# PagR nanobody: mapping the CDR2 and CDR3 interface

## How the starting design sat

The target was PagR, a transcriptional repressor from Planctomycetota; the chain modelled may be only one domain of it. The binder was a nanobody, numbered sequentially along the chain shown. Nothing here was measured: poses came from a structure prediction model, and effects from comparing how it scored the interfaces.

Target, PagR: MQSASKPTEQELELKVLEMAADVLKVLAHPYRLKIVELLSENRLSVGDLAEHLDLAHNAVSQHLSQMKAHGILDVVRVGRTAYYHVINPNATNVIKCIKEHGCGRKQ

Starting nanobody: QVQLVESGGGSVQAGGSLRLSCAASGTTDRLHILGWFRQAPGKEREGVAALIGSGGPAYYADSVKGRFTVSLDNAKNTVYLQMNSLKPEDTALYYCAARERSGGDLFSESSYKYWGQGTQVTVSA

The two are predicted to dock like this:
Amino acid sequence: MQSASKPTEQELELKVLEMAADVLKVLAHPYRLKIVELLSENRLSVGDLAEHLDLAHNAVSQHLSQMKAHGILDVVRVGRTAYYHVINPNATNVIKCIKEHGCGRKQ
Amino acid sequence: QVQLVESGGGSVQAGGSLRLSCAASGTTDRLHILGWFRQAPGKEREGVAALIGSGGPAYYADSVKGRFTVSLDNAKNTVYLQMNSLKPEDTALYYCAARERSGGDLFSESSYKYWGQGTQVTVSA
């Protein structure tokens, strides 16, 4: 469908696409996508995430560690409890896209 | 450089409510975590509540859970602490604090780079 507006569209530079590809590669797992969704909506500890996902603590911890190492999450400590949170807005935007459009896989 | 100015302190009877404000100015775009601390007379300063960015999760000390709520108004660069069901034990000088670090101990004073001068809250029995 043609747009009603025809501005000069800026092509994305390869550097930007490489950064986006890194985020997408890290998020290419259903559990990691679910972790982003849950952490965007809730204050969850590692134990809470393990319980919610029905995964062993070490499996959740491995996902969280990889996501943190790639700048998707960071961790804060409150007393004896660690809480992860999303620090990459692109990860949040991926979840929003999926909720709104199913990433083009509807039907 | 970031400047933090607290307001909204005062005296209230037990069971009452107060809302503290912390206006942030300067180069605030790099701030990741905004926090509230308090110091009662003769005690060490302790963390009360913290908010991770705009729209991120909020965290609370156990002593204030369910009674205090932290929030942010991005348009005004202002952090609020809504304090309900106040107790005499909540009497303290309340400080707004901010930090650039996104991880680590949330209620460690040393992790916060910017501090306000404090606003007094007094809760009478």

In the starting pose, CDR2 and CDR3 did the work. In CDR2, Ile52 rested on the target's Val76 and His85, Pro57 lay against the target's Arg43, and the backbone of Ala58 hydrogen-bonded to that same arginine. Tyr59 covered the target's Arg43, Val76, Val78 and Tyr83. In CDR3, Ser102 hydrogen-bonded to the target's Asp74, and its backbone bonded to the target's His85. Gly103 bonded to Asp74 through its backbone. Gly104 and Leu106 paired backbone to backbone with the target strand at Val75 and Arg77, while Leu106 and Phe107 added greasy contact with Val78.

Each mutant below was built on the reference, meaning the best design up to that point.

## CDR2 over the strand face

Tyr59Lys with Asp105Gln on the target: probable impairment, by prediction. The reference stayed as it was. Tyr59 in CDR2 had been spread across the target's Arg43, Val76, Val78 and Tyr83, and Asp105 in CDR3 had only grazed the target's Arg77. In the mutant the nanobody docked differently, with Lys59 forming a salt bridge to the target's Asp54 and hydrogen-bonding to the backbone of its His52. Gln105 made slight contact with the target's Glu51. A likely factor is that lysine lacks the aromatic ring that had suited the old, largely nonpolar patch, though the two swaps were not separated.

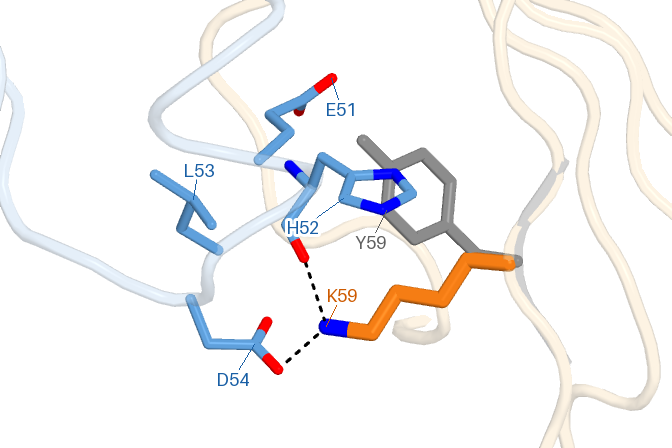
Tyr59Lys, with the old binder laid onto the new pose: old side chain gray, new one orange, and target residues Glu51, His52, Leu53 and Asp54 blue. Here and below, any dashes link polar atoms that lie close in one sampled model; a bond that most other predictions lack is treated as absent in the text.

Here's my read on Ile52Glu: probably a loss in affinity, and a large one, going by the model. The reference was kept. Ile52, in CDR2, had sat against the target's Val76 and His85. With glutamate there, the model could not settle on a docked pose, so no new contacts can be read. The probable reason is that a charged side chain replaced a greasy one beside a valine.

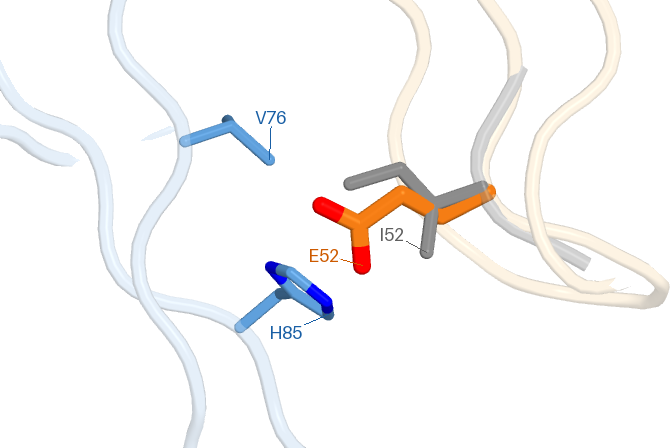
Ile52Glu, laid onto the earlier design's pose, beside target residues Val76 and His85.

## CDR2 and CDR3 side by side

The Ile52Arg, Tyr59Arg, Leu106Gly, Phe107Asn variant was thought to leave this binder far less able to bind the target, so the reference held. These four residues supplied much of the nonpolar contact: Ile52 and Tyr59 from CDR2, Leu106 and Phe107 from CDR3, meeting the target's Val76, Val78, Tyr83 and His85 between them. The prediction gave no dependable placement for the mutant. Replacing four largely nonpolar side chains with polar, charged or absent ones plausibly explains this, but no single swap can be blamed.

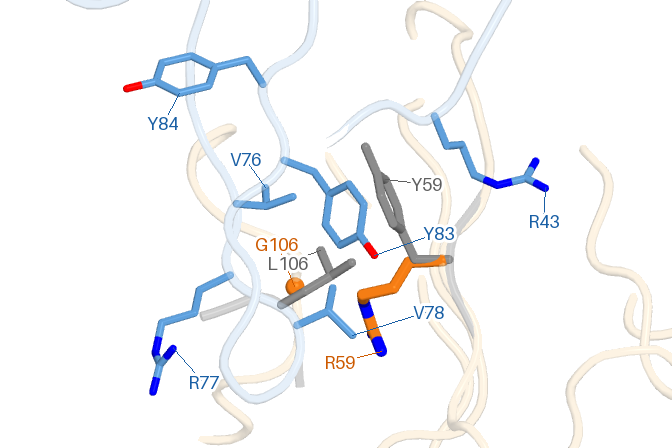
Tyr59Arg and Leu106Gly, laid onto the earlier design's pose, near target residues Arg43, Val76, Arg77, Val78, Tyr83 and Tyr84.

Entry — Ala58Trp, Tyr59Trp, Ser102Tyr and Leu106Asp, binder against the target: a large predicted regression from the running best. The reference was unchanged. Ala58 had offered its backbone to the target's Arg43, Tyr59 had covered the neighbouring strand residues, Ser102 had bonded with the target's Asp74, and Leu106 had lain on Val76 and Val78. The mutant's docking was too uncertain to show what replaced these contacts. Added bulk at three sites and a charge at a greasy fourth may all have hurt; the test cannot apportion it.

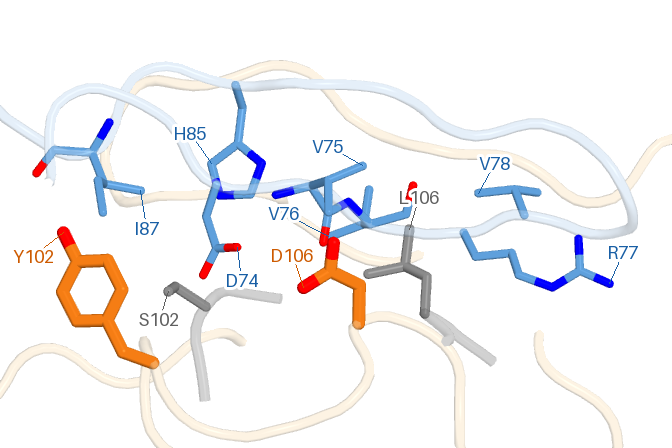
Ser102Tyr and Leu106Asp, laid onto the earlier design's pose, near target residues Asp74, Val75, Val76, Arg77, Val78, His85 and Ile87.

## The tip of CDR3

If Gly103Ser, Gly104Val, Asp105Ser and Leu106Tyr are applied to the binder, binding is expected to go down sharply. The reference was retained. This stretch of CDR3 ran along the target strand, with backbone hydrogen bonds from Gly103 to Asp74, from Gly104 to Val75 and Arg77, and from Leu106 to Arg77. With all four changed, no trustworthy pose emerged. One inference is that side chains added at the two glycines crowded a tightly packed stretch, though the other two swaps could share the blame.

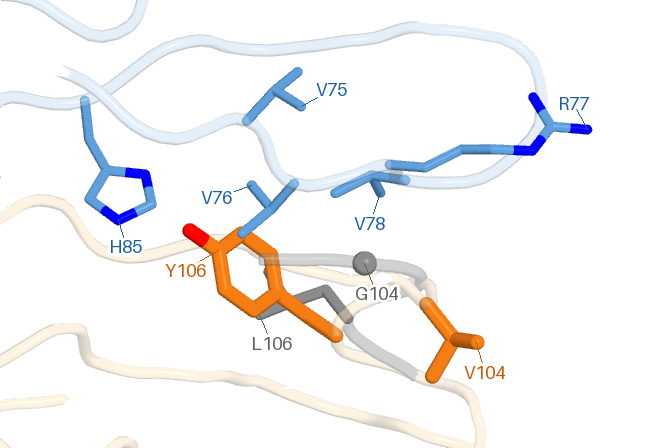
Leu106Tyr and Gly104Val, laid onto the earlier design's pose, near target residues Val75, Val76, Arg77, Val78 and His85.

Gly53Ala with Asp105Glu on the target: probable improvement, as modelled. This mutant became the reference. Residue 53, in CDR2, had no steady target contact before or after. Residue 105, in CDR3, changed more: aspartate had barely reached the target's Arg77, whereas glutamate lay against it and formed a salt bridge. Glutamate carries the same charge on a longer side chain, which probably helped it reach. There were costs elsewhere, since Ile52 lost its contact with the target's Val76 and Ala58 its backbone bond to Arg43. The share owed to Gly53Ala is unknown.

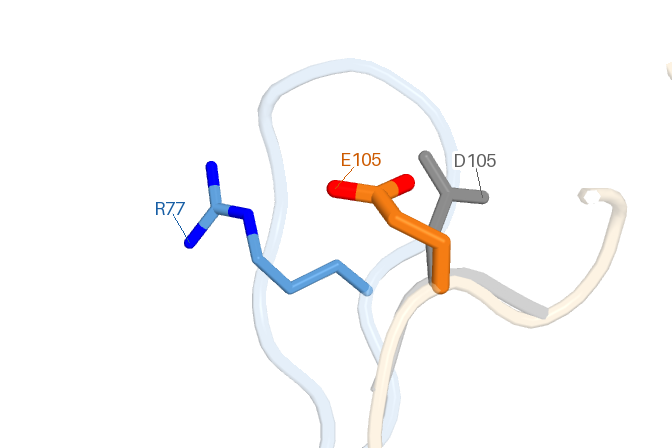
Asp105Glu beside target residue Arg77.

## CDR2 from the strand to the helices

Here's my read on Ile52Tyr: probably a loss in affinity, with a large drop predicted. The reference carried on unchanged. Ile52 was by now touching only the target's His85. The tyrosine mutant had no reliable docked position, so its contacts are unknown. Tyrosine is larger than isoleucine and carries a polar hydroxyl; either feature could suit this spot poorly.

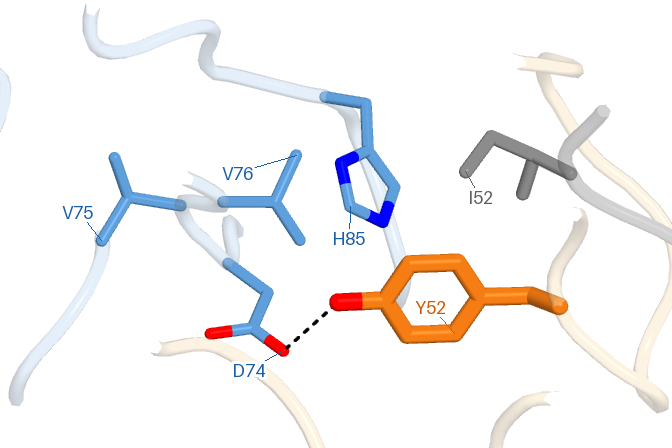
Ile52Tyr near target residues Asp74, Val75, Val76 and His85.

The His32Lys, Ile52Leu, Ser54Arg, Pro57Phe variant is thought to leave this binder better able to bind the target, and it became the new reference. Lys32, in CDR1, made no steady contact with the target, just like the histidine before it. Leu52 kept the contact with the target's His85. The visible gains lay further along CDR2. Ser54 had only brushed the target's Val86, while Arg54 lay on Pro89 and hydrogen-bonded to Thr92. Pro57 had touched the target's Asn42 and Arg43; Phe57 added Leu39, Ser40 and Glu41. Ala58 also regained its backbone bond to Arg43. The larger side chains at 54 and 57 probably extended the interface, but credit cannot be split among the four swaps.

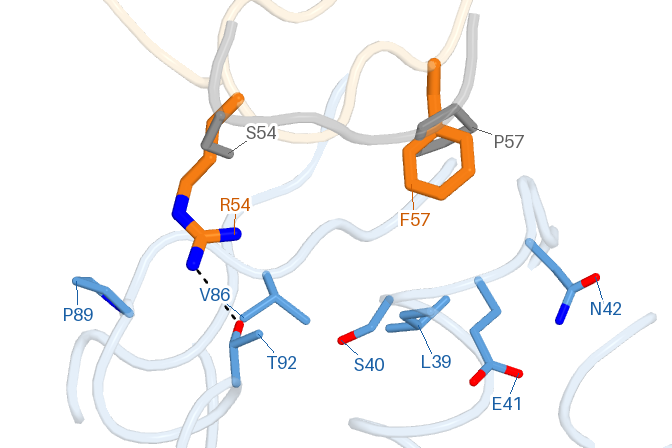
Pro57Phe and Ser54Arg near target residues Leu39, Ser40, Glu41, Asn42, Val86, Pro89 and Thr92.

## Asp74 and the outer edge of CDR2

Entry — Arg54Val, Ser102Trp, Glu105Asp and Phe107Leu, binder against the target: a large regression from the running best, by prediction. The reference stood. Arg54 had bonded to the target's Thr92, Ser102 to Asp74, Glu105 had lain on Arg77, and Phe107 on Val78. None of the replacements could be placed with confidence. Valine cannot offer arginine's polar contacts, and tryptophan is far bulkier than serine, so several anchors may have failed together.

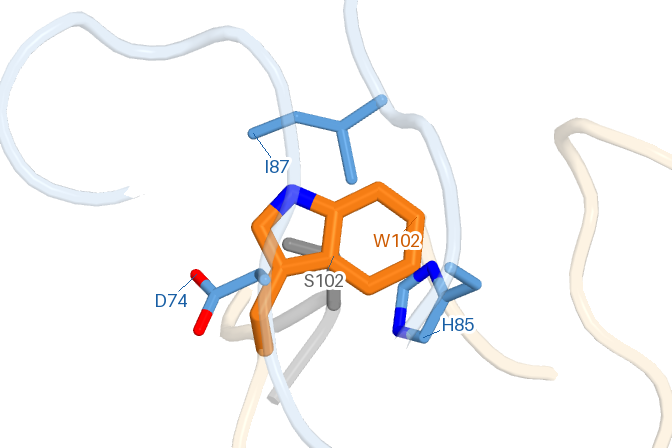
Ser102Trp near target residues Asp74, His85 and Ile87.

If Phe57Ile and Ser102Glu are applied to the binder, binding is predicted to go down by a large margin. The reference was not replaced. Ile57 touched only the target's Arg43, where Phe57 had covered five residues from Leu39 to Arg43. Glu102 hydrogen-bonded to the target's His85 and lay against Asp74 and Ile87, but Ser102's hydrogen bond to Asp74 was gone. Arg54 also gave up its bond to Thr92 while touching Ile87. A negative glutamate beside the target's negative Asp74 is a plausible problem, though the loss at 57 came with it.

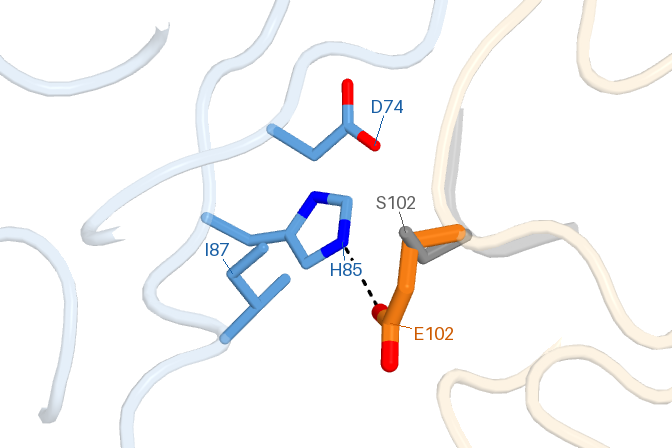
Ser102Glu near target residues Asp74, His85 and Ile87.

Ala58Thr with Arg99Trp on the target: probable wash, according to the model. The reference remained in place. Thr58 in CDR2 just grazed the target's Arg43, without the backbone hydrogen bond Ala58 had made. Arg99 in CDR3 had barely met the target's Val76, and Trp99 had no steady contact at all. Phe57 also lost its touch on the target's Ser40. The contacts suggest a small loss rather than a tie, and they don't explain what offset it.

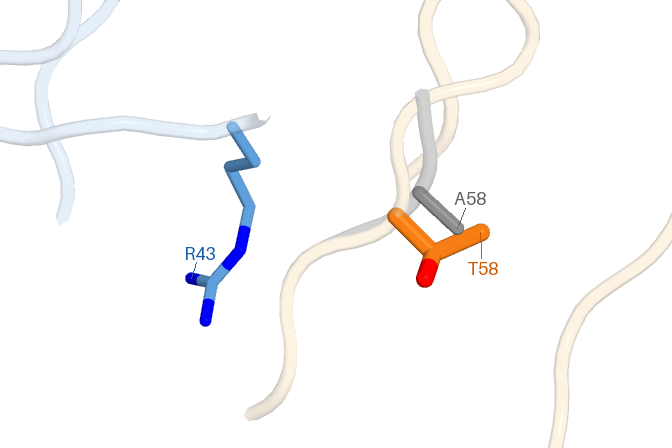
Ala58Thr beside target residue Arg43.

## CDR2 between His85 and Arg43

Here's my read on Leu52Met with Phe57Val: probably a loss in affinity, on the computed evidence. The reference was kept. Met52 held the target's His85 and added Val76, a modest gain. Val57, however, touched only the target's Arg43, and Tyr59 lost its contact with Val78. Valine is smaller than phenylalanine and has no ring, which probably explains the shrunken footprint at 57, although the pair was not tested apart.

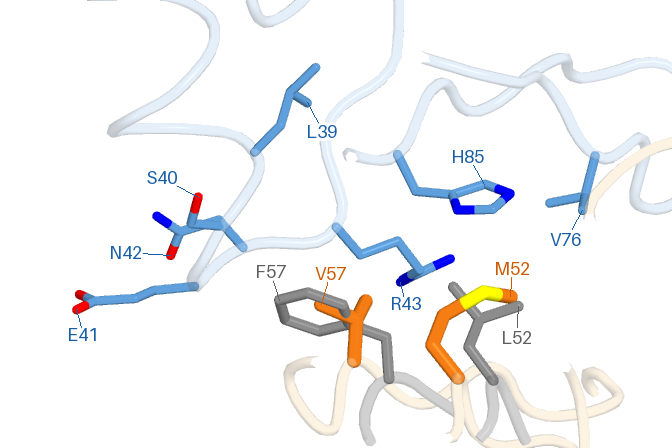
Phe57Val and Leu52Met near target residues Leu39, Ser40, Glu41, Asn42, Arg43, Val76 and His85.

The Arg54Asp, Phe57Pro variant was thought to leave this binder less able to bind the target, and the reference did not change. Asp54 only skimmed the target's Val86, where Arg54 had lain on Pro89 and bonded to Thr92. Pro57 reached just Asn42 and Arg43. Both new side chains are shorter, so the outer half of CDR2 probably lost its reach; which swap cost more is open.

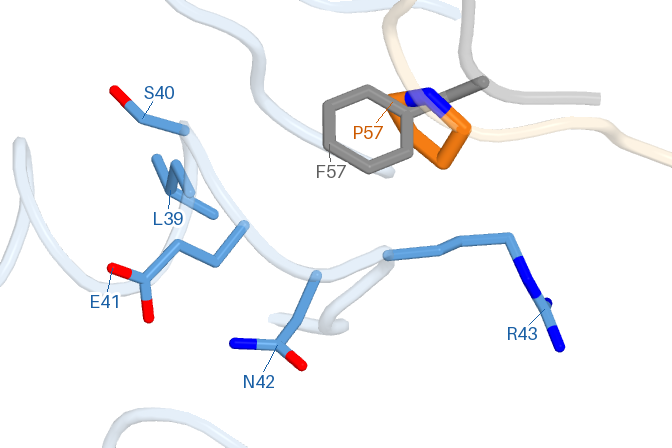
Phe57Pro near target residues Leu39, Ser40, Glu41, Asn42 and Arg43.

Entry — Leu52Arg, binder against the target: a regression from the running best, predicted to be large. The reference stayed. Arg52 still lay against the target's His85, so that contact alone did not preserve the predicted binding. Arg54 meanwhile lost its hydrogen bond to Thr92. The likeliest reading is that a positive charge suited this spot worse than leucine's nonpolar side chain.

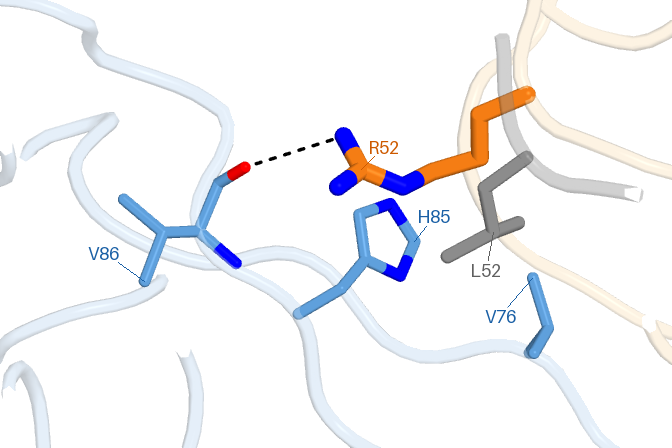
Leu52Arg near target residues Val76, His85 and Val86.

## The CDR3 stem and the CDR1 edge

If Arg99Thr is applied to the binder, binding is expected to go up. It was carried forward as the reference. Arg99, in CDR3, had barely met the target's Val76, and Thr99 had no steady target contact. Phe57 also lost its contact with Ser40. Nothing in the contacts accounts for the gain; it may lie within the nanobody, but that is a guess.

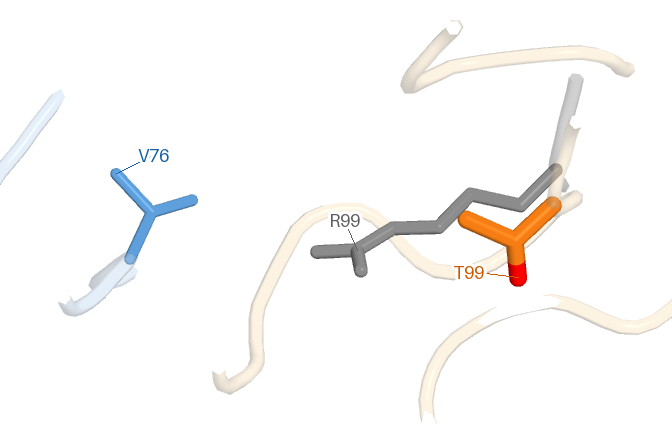
Arg99Thr near target residue Val76.

Asp29Ser with Ala53Thr on the target: probable wash, as predicted. The reference was left alone. Residue 29, in CDR1, and residue 53, in CDR2, had no steady contact with the target before or after. Arg54 picked up a contact with the target's Ile87, with no clear benefit. Swaps at sites that don't touch the target would often be expected to matter little.

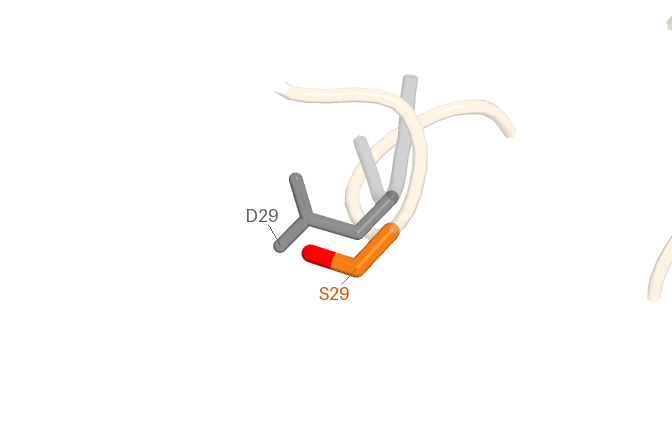
Asp29Ser, with no target residue close enough to be drawn.

## CDR3 from Arg77 to the framework

Here's my read on Ala58Trp, Gly103Trp, Glu105Met and Leu106Asp: probably a loss in affinity, and a steep one in the model. The reference survived. The swaps hit Ala58's backbone bond to the target's Arg43, Gly103's to Asp74, Glu105's contact with Arg77, and Leu106's place on Val76 and Val78. No convincing pose was found. Two large tryptophans and a charge in a greasy spot offer ample explanation, but no way to rank them.

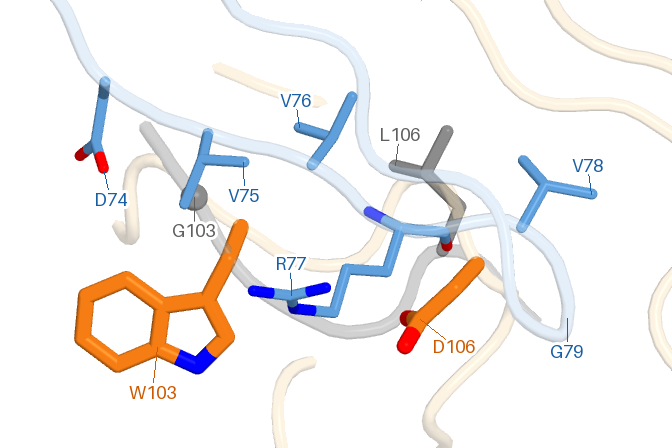
Gly103Trp and Leu106Asp, laid onto the earlier design's pose, near target residues Asp74, Val75, Val76, Arg77, Val78 and Gly79.

The Glu105Gly variant is thought to leave this binder far less able to bind the target. The reference was retained. Glu105 had lain along the target's Arg77, and glycine has no side chain to do so. The docked position became unreliable. This was a lone swap, so the predicted drop belongs to position 105; losing a negative partner for Arg77 is the probable cause.

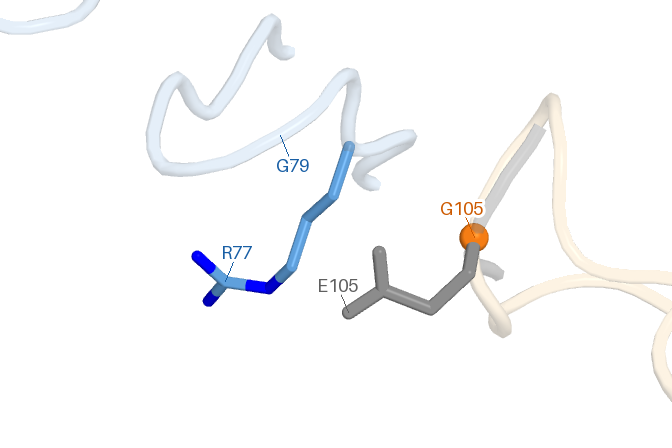
Glu105Gly, laid onto the earlier design's pose, near target residues Arg77 and Gly79.

Entry — Ser111Thr, binder against the target: no predicted change from the running best. The reference stayed put. Residue 111, at the far end of CDR3, had no steady target contact with either side chain. Serine and threonine are both small and carry a hydroxyl, so a flat result is unsurprising.

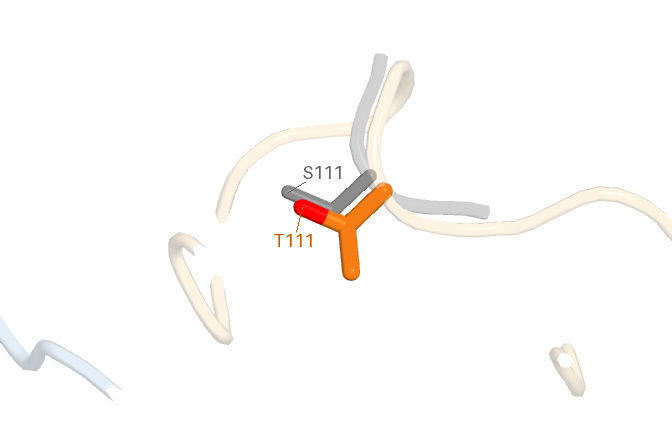
Ser111Thr, with no target residue close enough to be drawn.

## The best design

The best design was the Arg99Thr mutant, which also carried Gly53Ala, Asp105Glu, His32Lys, Ile52Leu, Ser54Arg and Pro57Phe. It was predicted to bind far better than the starting nanobody, with a confident interface. In its final pose, Arg54 hydrogen-bonded to the target's Thr92 and to the backbone of Val86, while Phe57 covered Glu41, Asn42 and Arg43.

Final nanobody: QVQLVESGGGSVQAGGSLRLSCAASGTTDRLKILGWFRQAPGKEREGVAALLARGGFAYYADSVKGRFTVSLDNAKNTVYLQMNSLKPEDTALYYCAATERSGGELFSESSYKYWGQGTQVTVSA

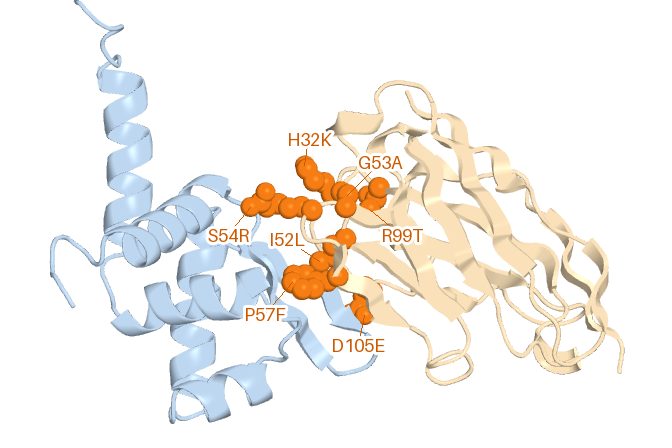
The whole final complex, with the target pale blue, the binder pale orange, and side chains that differ from the start as orange spheres.

## What this target wants from a binder

The predictions favored a nonpolar, mid-sized side chain at 52, against the target's His85 and near Val76. Glutamate, tyrosine and arginine each failed there as lone swaps. Leucine worked within a group, and methionine's own effect is unresolved.

Further along CDR2, they favored a long, polar arginine at 54, reaching Val86 and Thr92, and a broad aromatic at 57, beside Glu41 to Arg43. Isoleucine, valine and proline at 57 all shrank the contact, though always alongside another swap. Tyr59 looks worth keeping over Arg43 and the strand, and bulk at 58 is best avoided; both points rest on combined swaps.

In CDR3, the clearest lesson is a glutamate at 105 facing the target's Arg77, since removing its side chain alone was predicted to be very costly. Small Ser102 suited Asp74, and Gly103 and Gly104 suited the backbone pairing along the strand. Leu106 and Phe107 belonged on the nonpolar surface around Val78. Every swap at these five positions sat in a failing group, so this is cautious advice: avoid bulk or negative charge at 102, side chains at the glycines, and polar groups at 106 and 107.

Away from the contacts, 29, 53 and 111 appeared tolerant. Position 99 is a reminder that a residue barely touching the target can still matter to the prediction, for reasons the contacts don't show.